Biochemist: A histidine sits in a loop at this site on our target, a DUF3085 domain-containing protein from Kosakonia. The binder is a nanobody, and numbering runs sequentially along each chain.

The target is: MFGKKTFTAVCVKRLNEDEVLTLGVGDDAHDPQHFFIIGRFDEDDLAIDECIGFQSDDTAYELAAAIEAVTLSVDTLTIRLNEAAAHQAGYREYCAKISAVQNSGELKTALLELFAGSKVRLQL

The starting nanobody is: EVQLVESGGGLVQPGGSLRLSCAASGFRVYPNVISWVRQAPGKGLEWIGRINVFGDTDYNPSLKSLVTISRDNSKNTLYLQMNSLRAEDTATYYCATSKSGSTDPSDFDYWGQGTTVTVSS

Structure prediction before any mutation:
């Protein structure tokens, strides 16, 4: 069964470390119970979408090429997974309520950077 | 397939320092979570710490002043820096992980072979 998971985010963290770009969203800055992370590390031998991964509190490990679409509104960030990834995660969509996040204005720029050259549908 | 390989162990004098490495393959050291764990002779497993999902470091409170965990994402390698070593720090040191993200060593699914540190006068 593929549904939608909604949680209230209090933390958005953007990192660029050793050429690995990540965007983490969670309900706590140190020990989140609900979160997702989108990561990108470009490798010469991989297609761009294979270099982009998705991890959440519902996945054991990062899932490559898992994201089908991303929608950013003023108060939510929604990540839609493809069918194979949804089977592994147990949800088709992750919806983070971001109205309480102080640095949510950085999200559009971060998402554009993460998905540059990707086939993922962006509605920012 | 997940593989974790520890290295850098050896003999060190009390007060010395040592840096251990955990080379990962089959998954990335970040954003995945890999813990450092140790087992002294005749003792149980003791969780040392990890870099959490957001890139911050969490330590066992009893070891926090003695260790520093870092990583090099381009080498897919996790490090454990240990300073002011004492005889009681003699142990086999492992990196390990769990599907659940637990910090309880009894829940860990994937383990390295371990690297032995001996602190001796």

Structural biologist: That is target H30, whose loop meets the binder's CDR2. CDR1, CDR2 and some framework also lie against the target's strands. Every structure and binding outcome here is a prediction, with no measurement behind it.

Biochemist: Is the binder's R28V/F54V variant predicted to bind more strongly?

Structural biologist: No, it appears to bind more weakly. In the parent, our best design so far, CDR1's R28 touches target F41 and forms a salt bridge with E43, while CDR2's F54 lies against target G24, V25, A29, P32 and I37. The candidate has no reliable placement. Valine may be too short at either position.

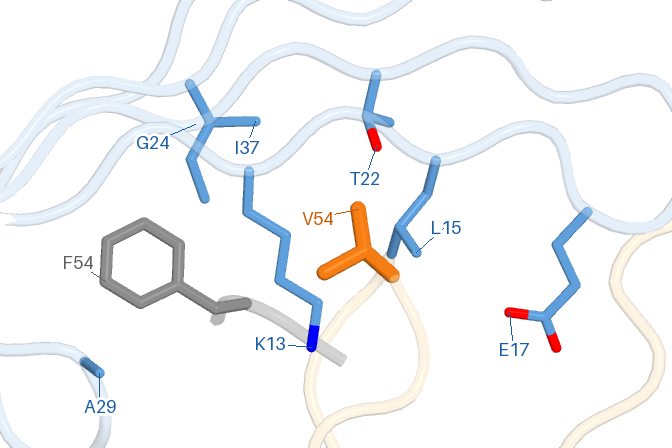
F54V is overlaid on the parent's pose, old side chain gray and new orange, with target residues including K13, G24 and I37 in blue. Dashes in these pictures mark polar contacts in a single prediction; some don't hold up in repeat predictions, and the text doesn't count them.

Biochemist: So if I introduce R50P, does binding go down?

Structural biologist: Yes, predicted binding drops. R50 in CDR2 only grazes target D31, yet the proline candidate finds no convincing fit. Proline may distort the backbone supporting CDR2.

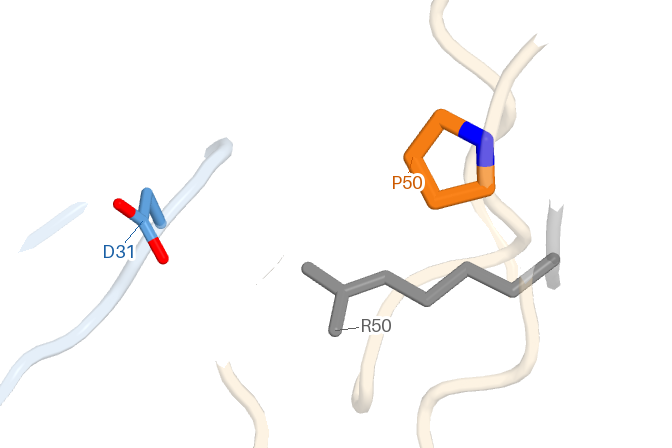
R50P is shown beside target D31.

Biochemist: In the model, does S100K tighten or loosen the complex?

Structural biologist: Neither; the modelled complex is about as strong, so the parent stays. Neither serine nor lysine keeps a contact with the target from this CDR3 position.

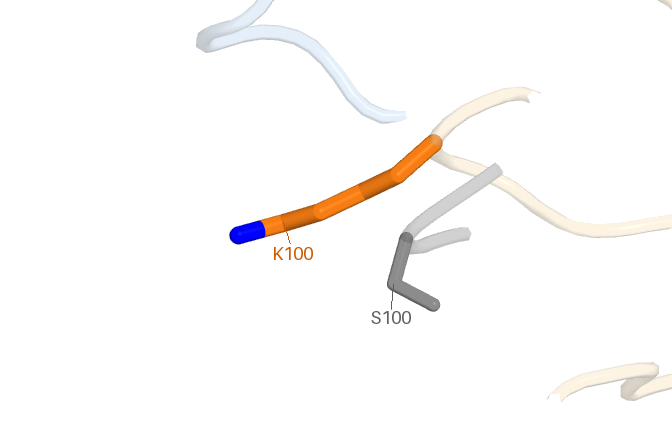
S100K is shown with no target residue close enough to draw.

Biochemist: What is the expected outcome of D56L?

Structural biologist: Probably improved binding, and this becomes the parent. CDR2 trades a salt bridge with target K13 for leucine packing against A29 and H30. Binder N52 gains a hydrogen bond to target A29's backbone, while binder V53 leaves target P32. Covering this loop may be worth more than a charge pair that competes with water.

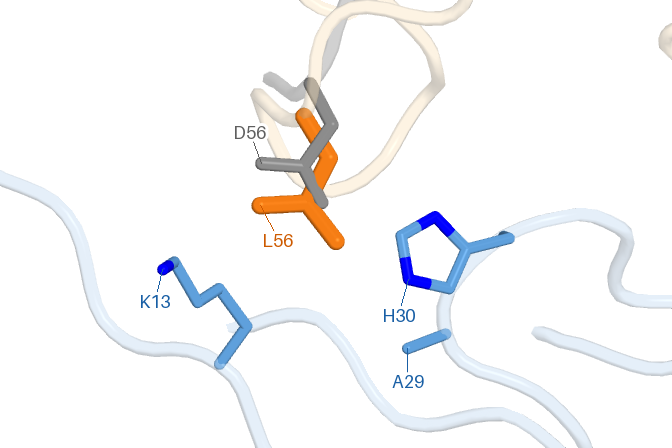
D56L is shown with target K13, A29 and H30.

Biochemist: What do you predict for complex formation with Y30R/D58E?

Structural biologist: It is predicted to be strongly disfavoured. CDR1's Y30 rests on target L15 and T22, and CDR2's D58 brushes target H30. Arginine may suit that strand surface poorly, but the candidate cannot be placed reliably and either edit could be responsible.

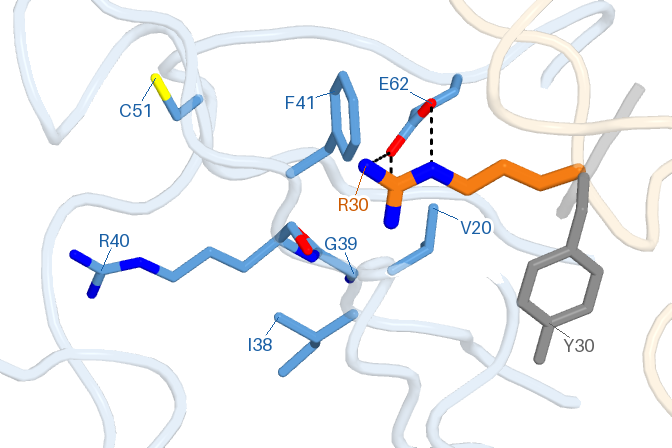
Y30R is shown with target residues including V20, G39 and E62.

Biochemist: Is D58L predicted to bind more strongly?

Structural biologist: No, it appears to bind far more weakly, with no dependable arrangement. The aspartate's glancing contact with target H30 doesn't explain so large a loss.

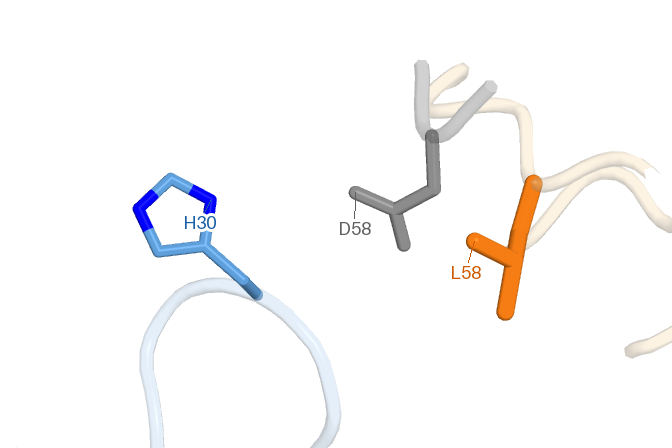
D58L is shown beside target H30.

Biochemist: If I introduce N32Y, does binding go down?

Structural biologist: Yes, it drops in the prediction. This CDR1 position keeps its contact with target Y61 and its hydrogen bond to E62's backbone, and tyrosine adds Q55. Binder Y30 and P31 gain contacts too, but framework N73 loses its bond to target E17's backbone and its packing against D18. The larger ring may shift the binder at the framework's expense.

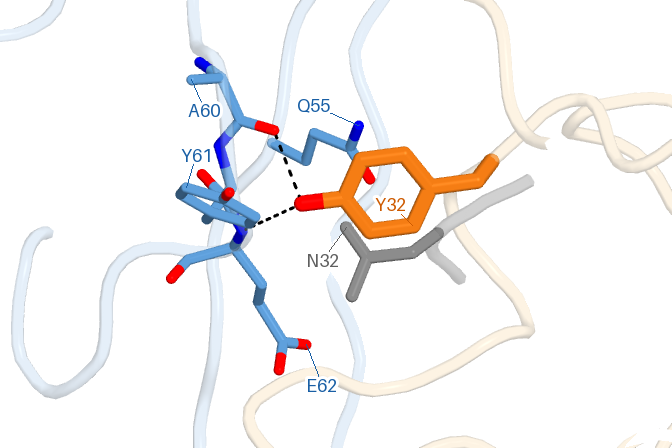
N32Y is shown with target Q55, A60, Y61 and E62.

Biochemist: Does V53I/S100K tighten or loosen the modelled complex?

Structural biologist: It tightens it, and both edits join the parent. In CDR2, valine touches target F35 and I37, whereas isoleucine touches P32 and F35. K100 just skims target D31 and Q33. Binder Y30 gains target I37, G39 and a hydrogen bond to E62, while binder P31 and N32 lose their hold around target Y61 and E62. Since S100K alone is neutral in an earlier parent, I suspect isoleucine's extra hydrophobic bulk, though no candidate isolates it.

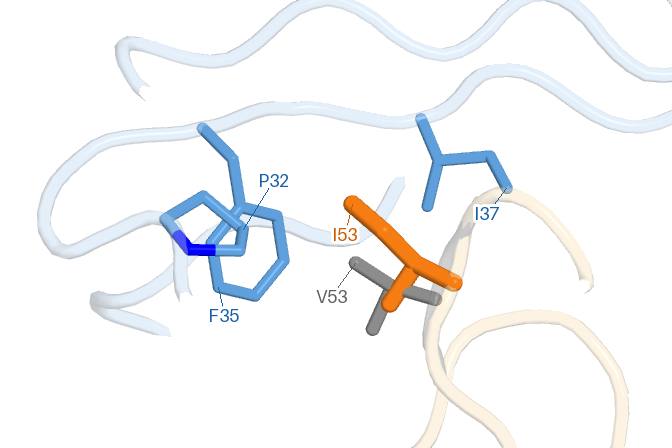
V53I is shown with target P32, F35 and I37.

Biochemist: What should I expect from L56Y?

Structural biologist: Probably much diminished binding. Tyrosine keeps leucine's contacts with target A29 and H30 and adds K13, but binder Y30 loses target G39 and its bond to E62. The ring may be too bulky, nudging the rest of the interface out of register.

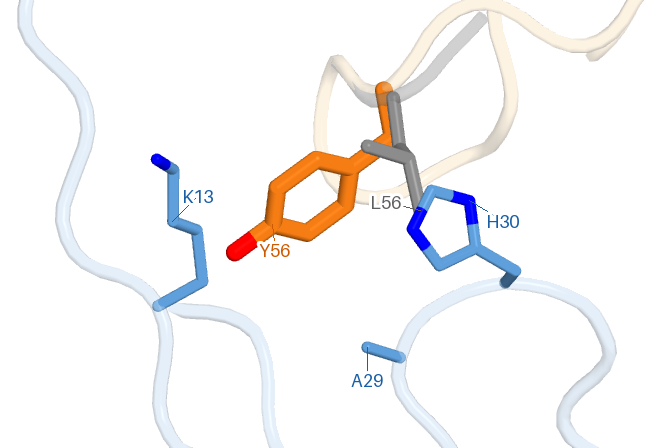
L56Y is shown with target K13, A29 and H30.

Biochemist: How would T103S affect complex formation?

Structural biologist: It is predicted to be disfavoured. Neither side chain holds a target contact from this CDR3 position, and binder R50 even gains a hydrogen bond to target H30's backbone. The contacts leave this loss unexplained.

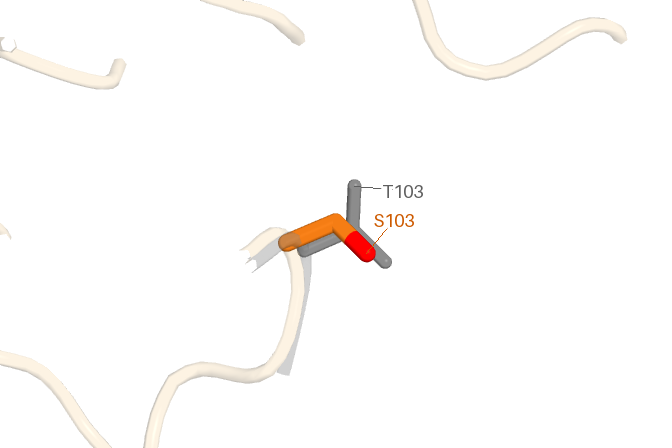
T103S is shown with no target residue within drawing range.

Biochemist: Is R50T predicted to bind more strongly?

Structural biologist: No, it appears to bind far more weakly. Arginine lightly touches target H30 and D31, while threonine makes no lasting contact. Binder I53 takes over target I37 from binder Y30, and framework D72 stops packing against target D18. The effect may be indirect, through the seating of CDR2.

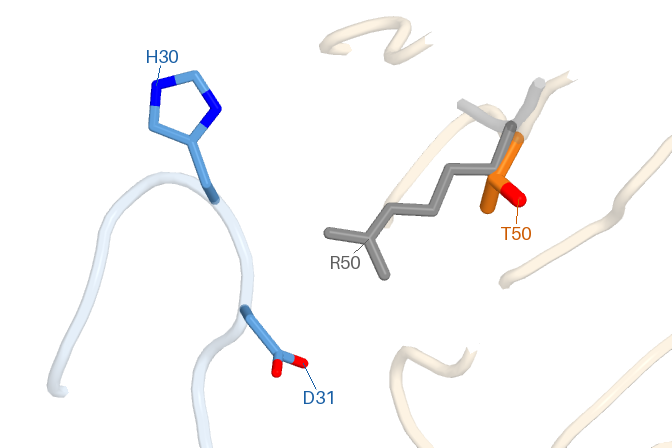
R50T is shown with target H30 and D31.

Biochemist: So with L56S/K100R, does binding go down?

Structural biologist: Yes, predicted binding falls steeply, and no clear binding mode remains. Small, polar serine probably cannot replace leucine against target A29 and H30. K100 only grazes target D31 and Q33, but I cannot rule out harm from the arginine.

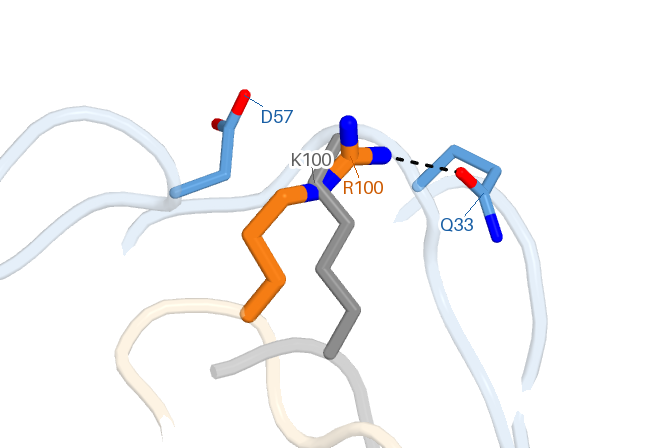
K100R is shown with target Q33 and D57.

Biochemist: Does F54L tighten or loosen the complex in the model?

Structural biologist: It loosens it greatly, leaving the placement uncertain. F54 spans target C11, K13, G24 and V25 in the strands and A29 and P32 in the loop. Glycine's lack of a side chain leaves room for a broad, flat ring, and leucine, though hydrophobic, probably cannot fill that space.

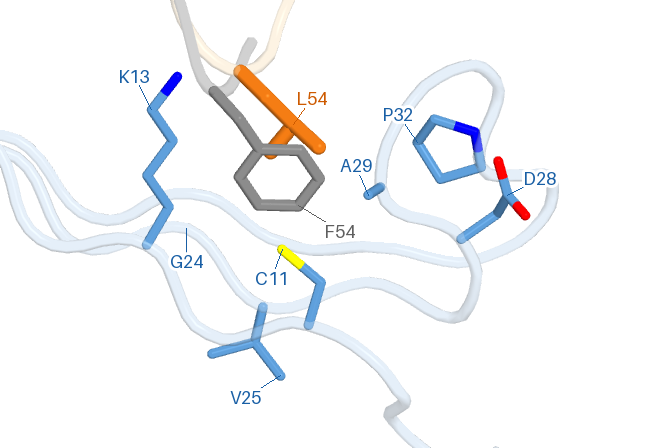
F54L is shown with target residues including C11, K13, G24 and P32.

Biochemist: What is the expected outcome of N52F?

Structural biologist: Probably much weaker binding. N52 in CDR2 hydrogen-bonds to the backbone of target A29 and H30. Phenylalanine's side chain cannot make those bonds and may crowd the loop, which could explain why no credible complex emerges.

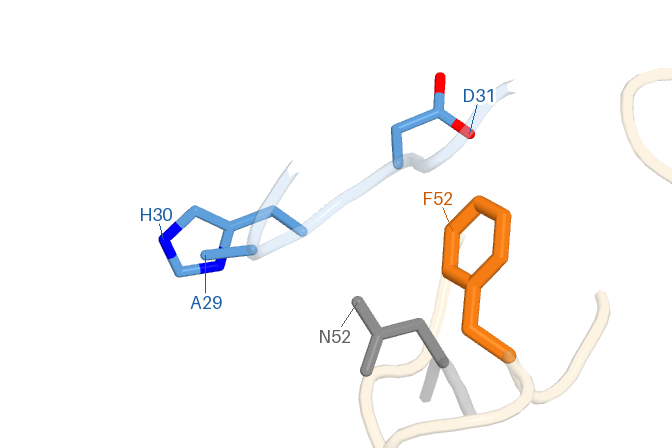
N52F is shown with target A29, H30 and D31.

Biochemist: And your prediction for complex formation with P31A?

Structural biologist: It is predicted to be strongly favoured, making this the parent. Alanine in CDR1 still touches target Q55, though without proline's backbone hydrogen bond to it. Binder R28 gains packing against target E62, while binder Y30 leaves target I37 and binder I53 leaves target P32. Those exchanges hardly explain the size of the gain; perhaps removing proline's constraint lets CDR1 settle better.

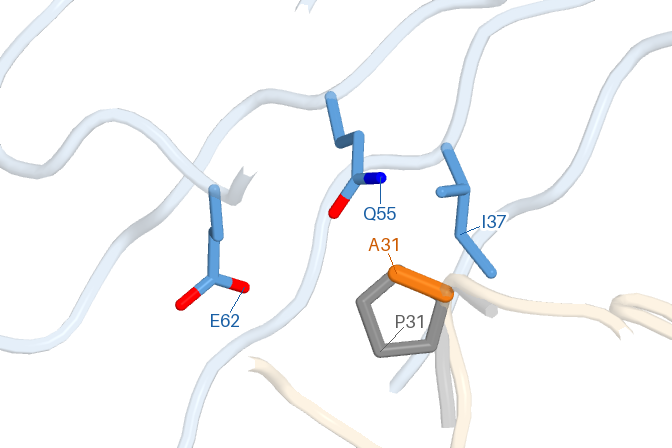
P31A is shown with target I37, Q55 and E62.

Biochemist: Is Y30K predicted to bind more strongly?

Structural biologist: No, it appears to bind far more weakly and has no trustworthy fit. Y30 covers target V20, T22, G39 and E62, and hydrogen-bonds to E62. Lysine could in principle pair with that glutamate, but probably cannot cover the strands as a ring does.

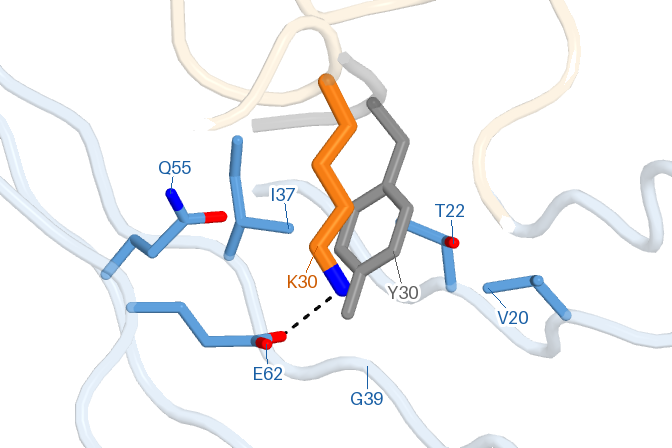
Y30K is shown with target residues including V20, T22, G39 and E62.

Biochemist: If I introduce R50H, does binding go down?

Structural biologist: No, predicted binding holds about steady, and the parent keeps arginine. Histidine gives up the faint contacts with target H30 and D31, while binder K99 gains target D57. Threonine loses those faint contacts too and fares badly, so side-chain shape may matter more here than reaching the target.

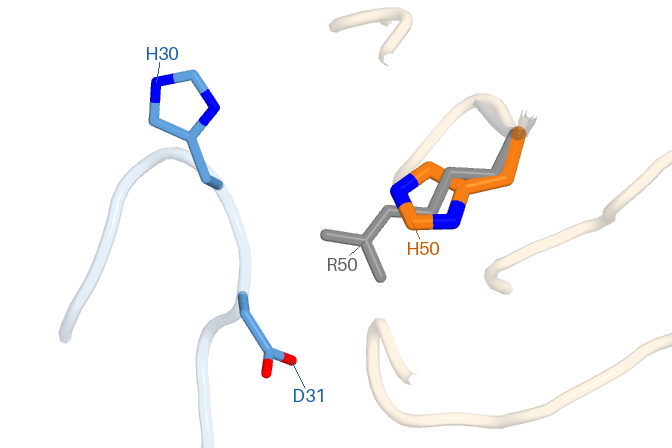
R50H is shown with target H30 and D31.

Biochemist: Does Y30N/F54I tighten or loosen the modelled complex?

Structural biologist: It loosens it greatly, and the new contacts cannot be assigned. The binder loses one ring over target V20 and T22 and another over G24 and V25. Both losses plausibly hurt, given Y30K and F54L, but their shares cannot be separated.

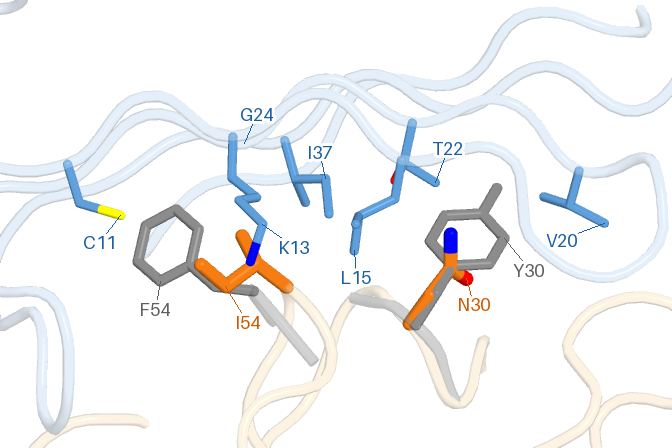
Y30N/F54I is overlaid on the parent's pose, with target residues including K13, V20, T22 and G24.

Biochemist: Which design comes out best overall?

Structural biologist: The one carrying P31A/V53I/D56L/S100K. It is predicted to bind far better than the start, with a confidently modelled interface.

Its sequence is: EVQLVESGGGLVQPGGSLRLSCAASGFRVYANVISWVRQAPGKGLEWIGRINIFGLTDYNPSLKSLVTISRDNSKNTLYLQMNSLRAEDTATYYCATSKKGSTDPSDFDYWGQGTTVTVSS

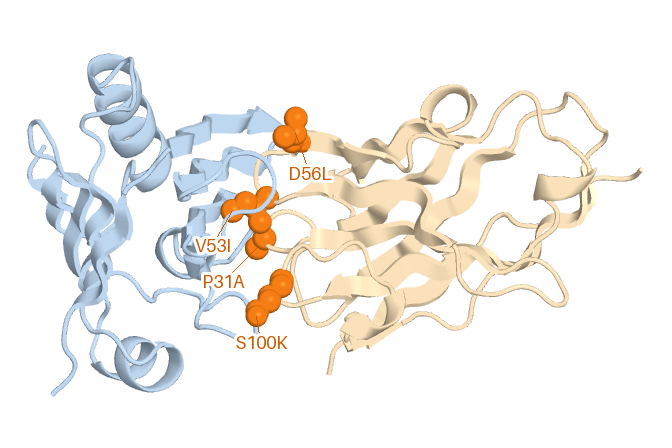
The whole final complex shows the target in pale blue and the binder in pale orange, with side chains that differ from the start as orange spheres.

Biochemist: So what does this target want from a binder?

Structural biologist: The predictions favour aromatic rings on its strands: binder Y30 over target V20, T22 and G39, bonding to E62, and binder F54 over target G24. Along the target's H30 loop, they favour a small hydrogen-bonding residue, binder N52, beside a medium-sized hydrophobic one, L56. Binder I53 supplies aliphatic packing against target F35, and alanine is preferred to proline at binder position 31. Framework R71 and N73 add polar contacts around target E17 and D18, though no candidate edits them.

The predictions discourage replacing either ring with a nonaromatic residue, or adding rings at binder positions 32, 52 and 56. They also favour keeping binder D58 and T103, and arginine or histidine at 50, despite their modest or absent contacts. In these models, a residue that hardly meets the target can still matter, and an edit that adds contacts can still weaken binding.